Designing a nanobody against a multicopper oxidase domain

The target is a multicopper oxidase domain-containing protein from the Terrabacteria group.

Target sequence: MPTRVADRLERSGLLNATVDATRTITFDDDLTVSPHAFKIDNQTFDHDRVDIRAKLGSVEEWTLVNNTDDEHPFHIHINDFIVTSINGEPVMDPHLQDTAMIPARGRVTIRQRFEDFVGKWVMHCHILGHEDLGMMATVEIVR

Starting nanobody, numbered sequentially along its chain: EVQLVESGGGLVQAGGSLRLSCVASGITLEGNFNAWYRQPPGNERDWVATIWGDILFYADSVKGRFTVSRDNAKNTLYLQMNSLEPEDTATYYCWDIRNKIWGQGTLVTVSS

Co-folded model of the target and the binder:
């Protein structure tokens, strides 16, 4: 049976895509405050702030930098992505996924195409406690 | 079979109100990102509103006039549209991000 995931990845063109933009996104905590703060790009979630604006149809490569002692499962609701490297080591057999574990004090590079319709969505750490304490950010896809 | 069915569209005069419904079957809307989009005649689908739990986002063109909501017991997404303008004329669609499916759409026509 042909693997539907492998076919979808090949049809996406992500493996050989020209990257239109790169970003570094940091994950930090502040355990000196009560309640503890969990941050993306040194900010807690703000409903009224657009943190990332990406263009529909573009391919972006993001480096997710974990400055904490916790692993963070990164989740984005827009499109599946591939992981291209973990702690600087290339991933030799990438696959489309919606969640990637960012190692404690480590980094992950992902690549995705924004191929859905425009609008505002969120990305977050998939640990509910971290999400509730601010580890979430707004992504807007524009034309 | 996963299905989204929009209803509540119709002809309304400028300044009027309509409430759109989107009934989901085969999936549960609670806990998911759901959105309303609209496609004006001869144009691309444009984003209108997003709901995920208590998080609500609106396009600038509808902010303050439209309200998205969800009734989890009825598995139904709503769009309350007030102060309608002719530029709001479009076919309105609901969207479920997890399953990446559209409804059939419901036409809203706003006459001047």
């Amino acid at each position: 049976m042909p693997t539907r995931v492998a076919d979808r990845l090949e049809r996406s063109g992500l493996l050989n895509a020209t990257v239109d933009a790169t970003r570094t996104i940091t994950f930090d905590d502040d355990l000196t405050v009560s309640p503890h703060a969990f941050k993306i790009d040194n900010q807690t979630f703000d409903h009224d702030r657009v943190d990332i604006r990406a263009k529909l149809g573009s391919v972006e490569e993001w480096t997710l930098v974990n400055n904490t002692d916790d692993e963070h499962p990164f989740h984005i609701h827009i499109n599946d992505f591939i992981v291209t490297s973990i702690n600087g080591e290339p991933v030799m057999d990438p696959h489309l996924q919606d969640t990637a574990m960012i190692p404690a004090r480590g980094r992950v590079t992902i690549r995705q195409r924004f191929e859905d319709f425009v609008g505002k969505w969120v990305m977050h750490c998939h640990i509910l406690g971290h999400e509730d304490l601010g580890m979430m950010a707004t992504v807007e896809i524009v034309r | 079979e996963v299905q989204l069915v929009e209803s509540g569209g119709g002809l309304v005069q400028a300044g009027g109100s309509l409430r759109l419904s989107c009934v989901a079957s085969g999936i549960t809307l609670e806990g998911n990102f759901n959105a309303w989009y609209r496609q004006p005649p001869g144009n691309e689908r444009d984003w209108v509103a997003t709901i995920w739990g208590d998080i609500l986002f609106y396009a600038d063109s509808v902010k303050g006039r439209f309200t998205v909501s969800r009734d989890n017991a009825k598995n139904t997404l709503y769009l309350q549209m007030n102060s309608l303008e002719p530029e709001d004329t479009a076919t309105y669609y609901c969207w479920d991000i997890r399953n990446k499916i559209w409804g059939q759409g419901t036409l809203v026509t706003v006459s001047s």

Every structure here is a computed model, and every binding outcome is a prediction rather than a measurement.

1. Our first candidate combines F33D and A35L in CDR1 with I97H in CDR3. The binder's F33 rests on target H77, W121 and V122, while A35 grazes W121 and I97 leans on it. What the swaps do, basically, is boost predicted binding, so this becomes the working design. D33 now hydrogen-bonds to target H77, L35 packs against W121, and H97 hydrogen-bonds to D116 and the backbone of H77 and I78. This patch probably welcomes polar partners, though we can't credit any one swap.

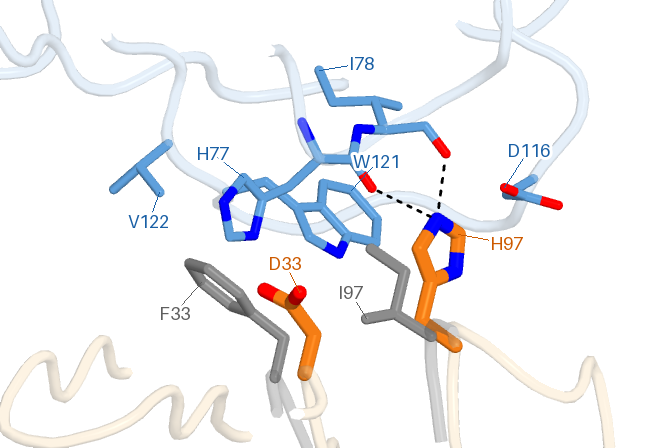
I97H and F33D, old side chains gray and new ones orange, with target H77, I78, D116 and W121 in blue. In every panel, a dashed line is a polar contact in that particular model; the description keeps to bonds found in a majority of the models.

2. Next is W52Y in CDR2, where the tryptophan spans target H77, V122, H124 and M136. With this swap, the modeled association seems to deteriorate, and we keep W52. Tyrosine reaches only H77 and V122, so its smaller ring likely covers too little surface.

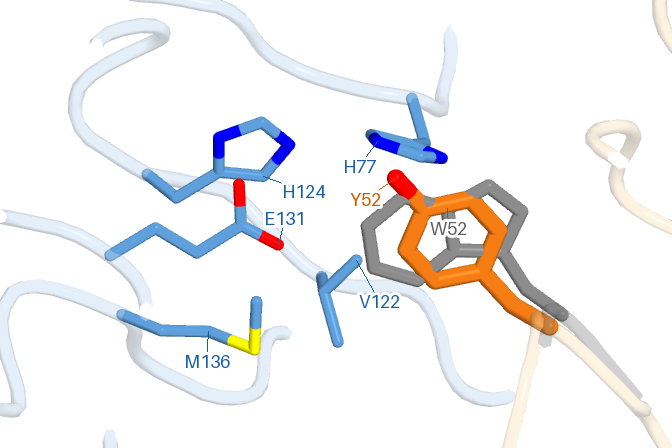
W52Y beside target H77, V122, H124 and M136.

3. Now take K100R in CDR3, where the lysine forms a salt bridge with target D116. The change increases predicted affinity, and we carry it forward. Arginine pairs with target D80 instead, although it also approaches the target's positive R8. Its longer reach may allow a better charge pairing.

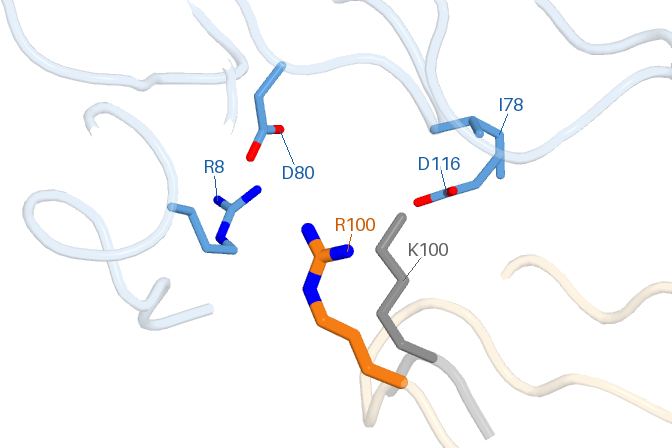
K100R among target R8, D80 and D116.

4. This candidate pairs W95L with R98E in CDR3. W95 lies against target F117, and R98 has no lasting target contact. What the pair does is strengthen predicted binding, so both join the working design. L95 still meets F117, and binder H97 now touches it too, while binder Y37 loses that contact and R100 loses its salt bridge. The smaller leucine may let the packing rearrange, but the charge reversal could also contribute.

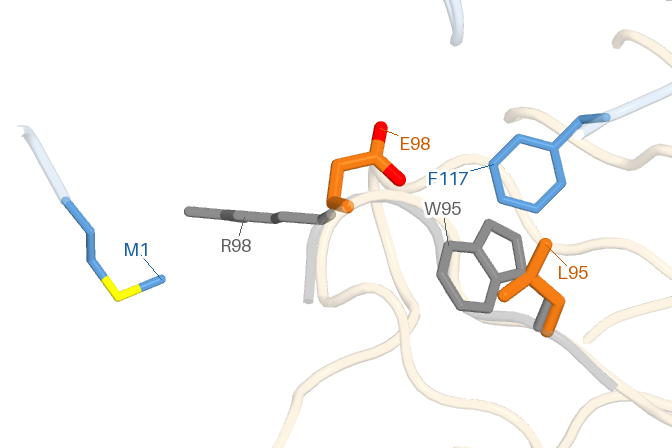
W95L and R98E with target M1 and F117.

5. Consider L56V with R100K. The backbone of L56, in CDR2, hydrogen-bonds to target H47, and R100 sits near target R8. The modeled association seems to hold, and the working design stays as it is. Valine keeps the hydrogen bond, which needs no particular side chain, and lysine finds no steady partner. Arginine may matter less now that its salt bridge is gone.

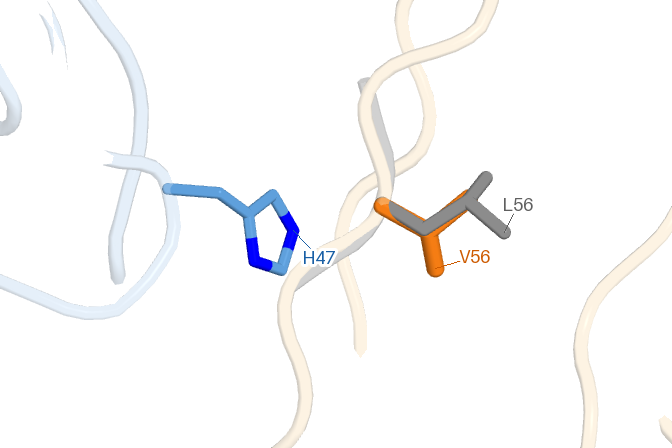
L56V next to target H47.

6. Here we have D33L and F57I. D33 hydrogen-bonds to target H77 and touches I78, while F57, in CDR2, covers target K120, W121, V122 and T138. Together the changes sharply decrease predicted affinity, and neither is kept. L33 touches H77 and W121 but cannot make the hydrogen bond, and I57 retains only K120. Losing either the polar bond or the broad aromatic face could explain the drop.

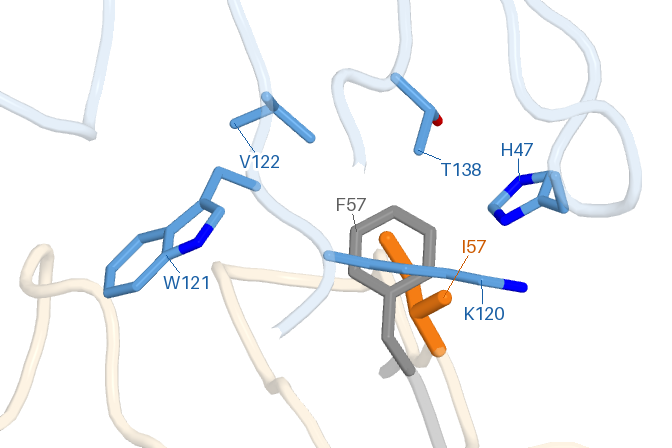
F57I with target K120, W121, V122 and T138.

7. Next come D33F, L56P and H97L. The old residues hydrogen-bond, respectively, to target H77, H47 and the backbone of I78. What these swaps do is greatly reduce predicted binding, so we set them aside. All three bonds disappear: F33 and L97 offer nonpolar packing around target W121, and proline, which has no backbone NH, only brushes H47. Greasy contact apparently can't replace those bonds, though proline may also distort the loop.

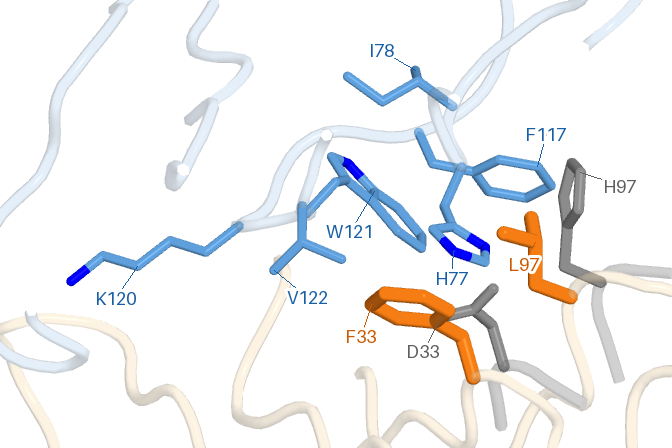
D33F and H97L near target H77, I78, F117 and W121.

8. Now L35A alone, at the leucine resting on target W121. The computed association seems to hold, and the working design keeps L35. Alanine scarcely reaches W121, which suggests this contact contributes little.

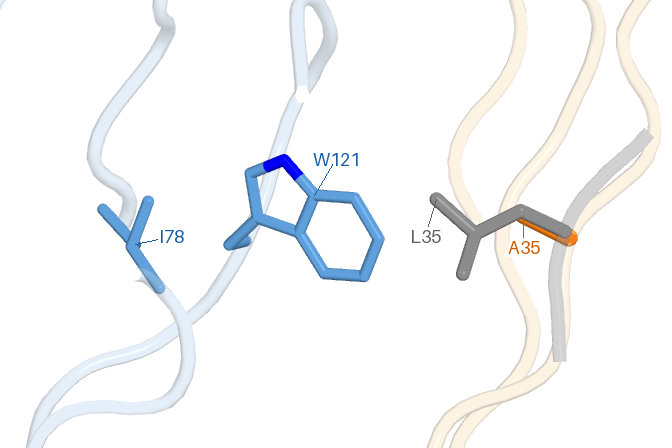
L35A beside target I78 and W121.

9. L35V replaces that same leucine against target W121. The change does not appreciably alter predicted affinity, so again L35 stays. Valine maintains the contact while neighboring interactions shuffle, and the position looks tolerant of different nonpolar sizes.

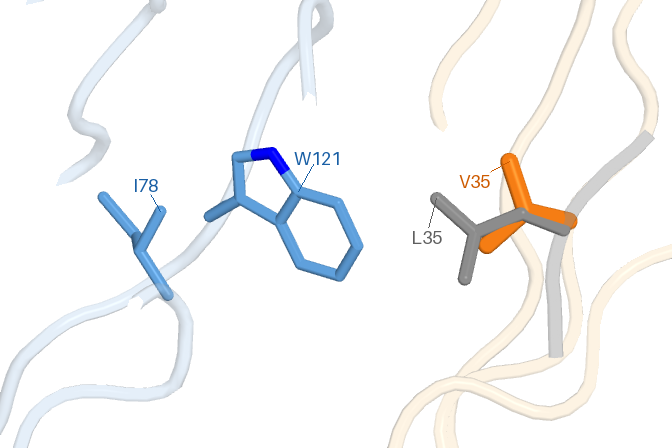
L35V beside target I78 and W121.

10. This candidate brings D33S, L35G and, in CDR2, I55K. D33 bonds to target H77, L35 meets W121, and I55 lies against F45. Basically, the swaps reduce predicted binding, and we take none. Serine only skims H77 and I78, glycine loses contact, and binder H97 gives up its backbone partner, although K55 reaches target F45 and M136 and binder R100 pairs with D116. The lost hydrogen bonds are plausible culprits, but so are a flexible glycine and a charge beside nonpolar residues.

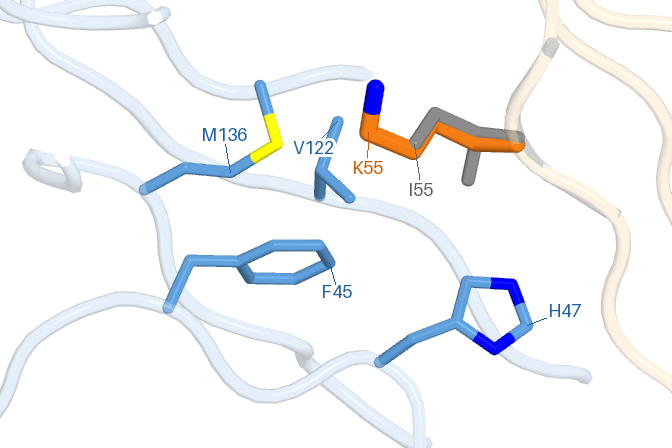
I55K with target F45, H47 and M136.

11. Take W52V, L56Y and H97W. W52 covers target H77, V122 and H124, L56 bonds to H47, and H97 bonds to the I78 backbone while touching F117. The modeled association seems to deteriorate, so the working design stands. Y56 preserves its backbone bond, but V52 reaches only H77, and W97 packs without hydrogen bonding. Either loss might be responsible.

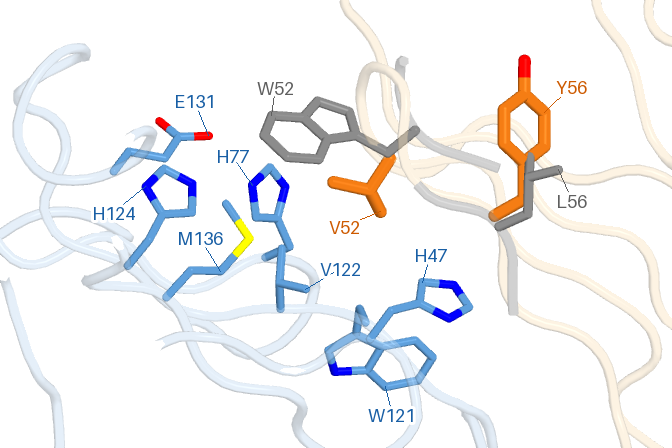
W52V and L56Y with target H47, H77, V122 and H124.

12. Now we pair L95S with H97F. Both old residues touch target F117, and H97 also hydrogen-bonds to the I78 backbone. The changes decrease predicted affinity by a wide margin, and both are dropped. Serine hardly meets F117, while phenylalanine sits against target I78, F117 and W121 without that bond. The likely cost is some mix of lost nonpolar cover and a lost polar anchor.

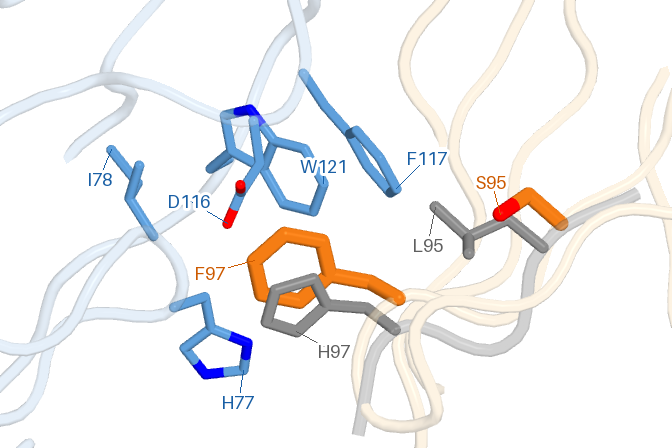
H97F and L95S near target I78, F117 and W121.

13. Next is W52F, at the tryptophan lying across target H77, V122 and H124. What this does is weaken predicted binding, so W52 remains. Phenylalanine touches only H77. As with tyrosine, being aromatic seems insufficient without the breadth of tryptophan's double ring.

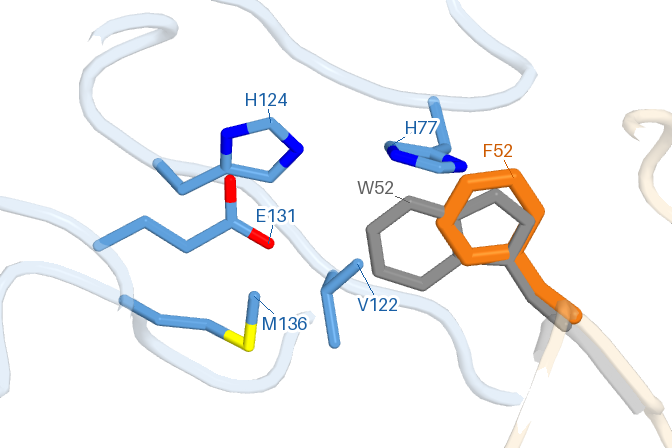
W52F beside target H77, V122 and H124.

14. Consider L95I with R100K, where L95 contacts target F117 and R100 neighbors target R8. The computed association seems to worsen, and we keep neither. Isoleucine still meets F117, lysine has no stable partner, and binder T50 loses its hydrogen bond to the target's K120 backbone. Since R100K is tolerated in candidate 5, the branching of isoleucine is the likelier cause.

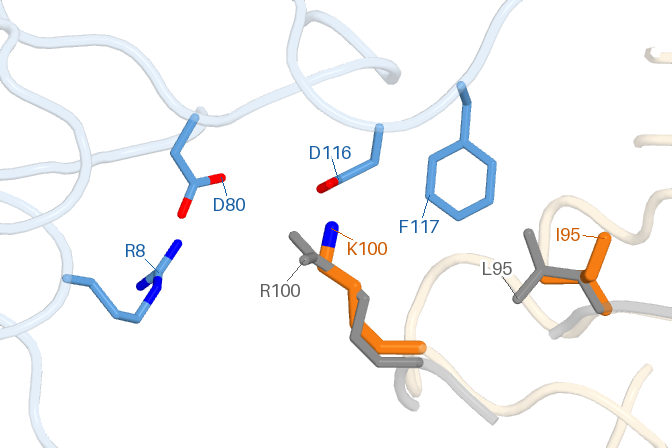
R100K and L95I with target R8, D80, D116 and F117.

15. L95F and R100G also replace the leucine on target F117 and the arginine near target R8. These changes lower predicted affinity and are not adopted. Phenylalanine retains the F117 contact, glycine makes no steady contact, and binder W102 comes away from F117. The ring may crowd W102, or glycine may loosen the loop; the contacts don't settle it.

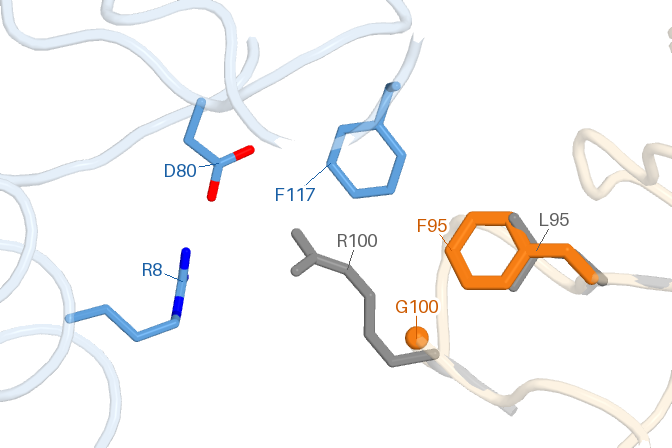
L95F and R100G with target R8, D80 and F117.

The best design overall is candidate 4, carrying F33D, A35L, W95L, I97H, R98E and K100R. It is predicted to bind far better than the starting nanobody, and its interface is modeled with confidence.

Final sequence: EVQLVESGGGLVQAGGSLRLSCVASGITLEGNDNLWYRQPPGNERDWVATIWGDILFYADSVKGRFTVSRDNAKNTLYLQMNSLEPEDTATYYCLDHENRIWGQGTLVTVSS

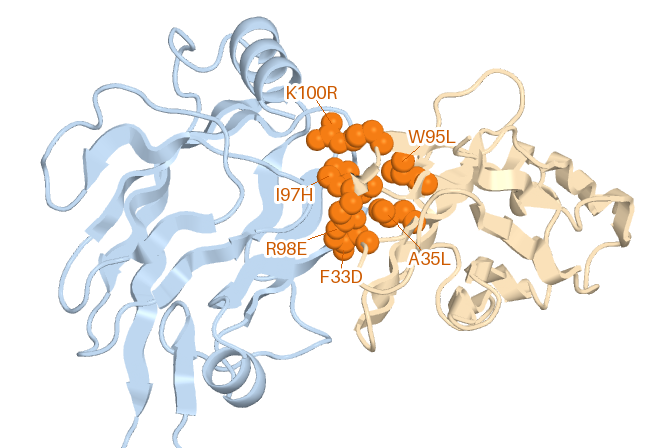
The whole final complex, target pale blue and binder pale orange, with side chains that differ from the start as orange spheres.

So what does this target want? The predictions favor polar partners around its H77 and I78, supplied by binder D33 and H97, though those positions only ever change alongside others. They favor broad aromatics over the strand carrying target V122: most clearly binder W52, and probably F57. Against target F117 they prefer leucine at binder position 95. The framework also takes part, unchanged throughout, with binder Y37 and W47 at target V118, W102 at F117, and E44 and R45 at R143.

Binder position 35 accepts alanine, valine or leucine, position 56 seems mainly to need its backbone hydrogen bond, and the advantage of R100 appears to depend on its surroundings. The predictions argue against shrinking W52, and against combinations that trade the hydrogen bonds at 33 and 97 for nonpolar bulk or put glycine or proline into these loop positions.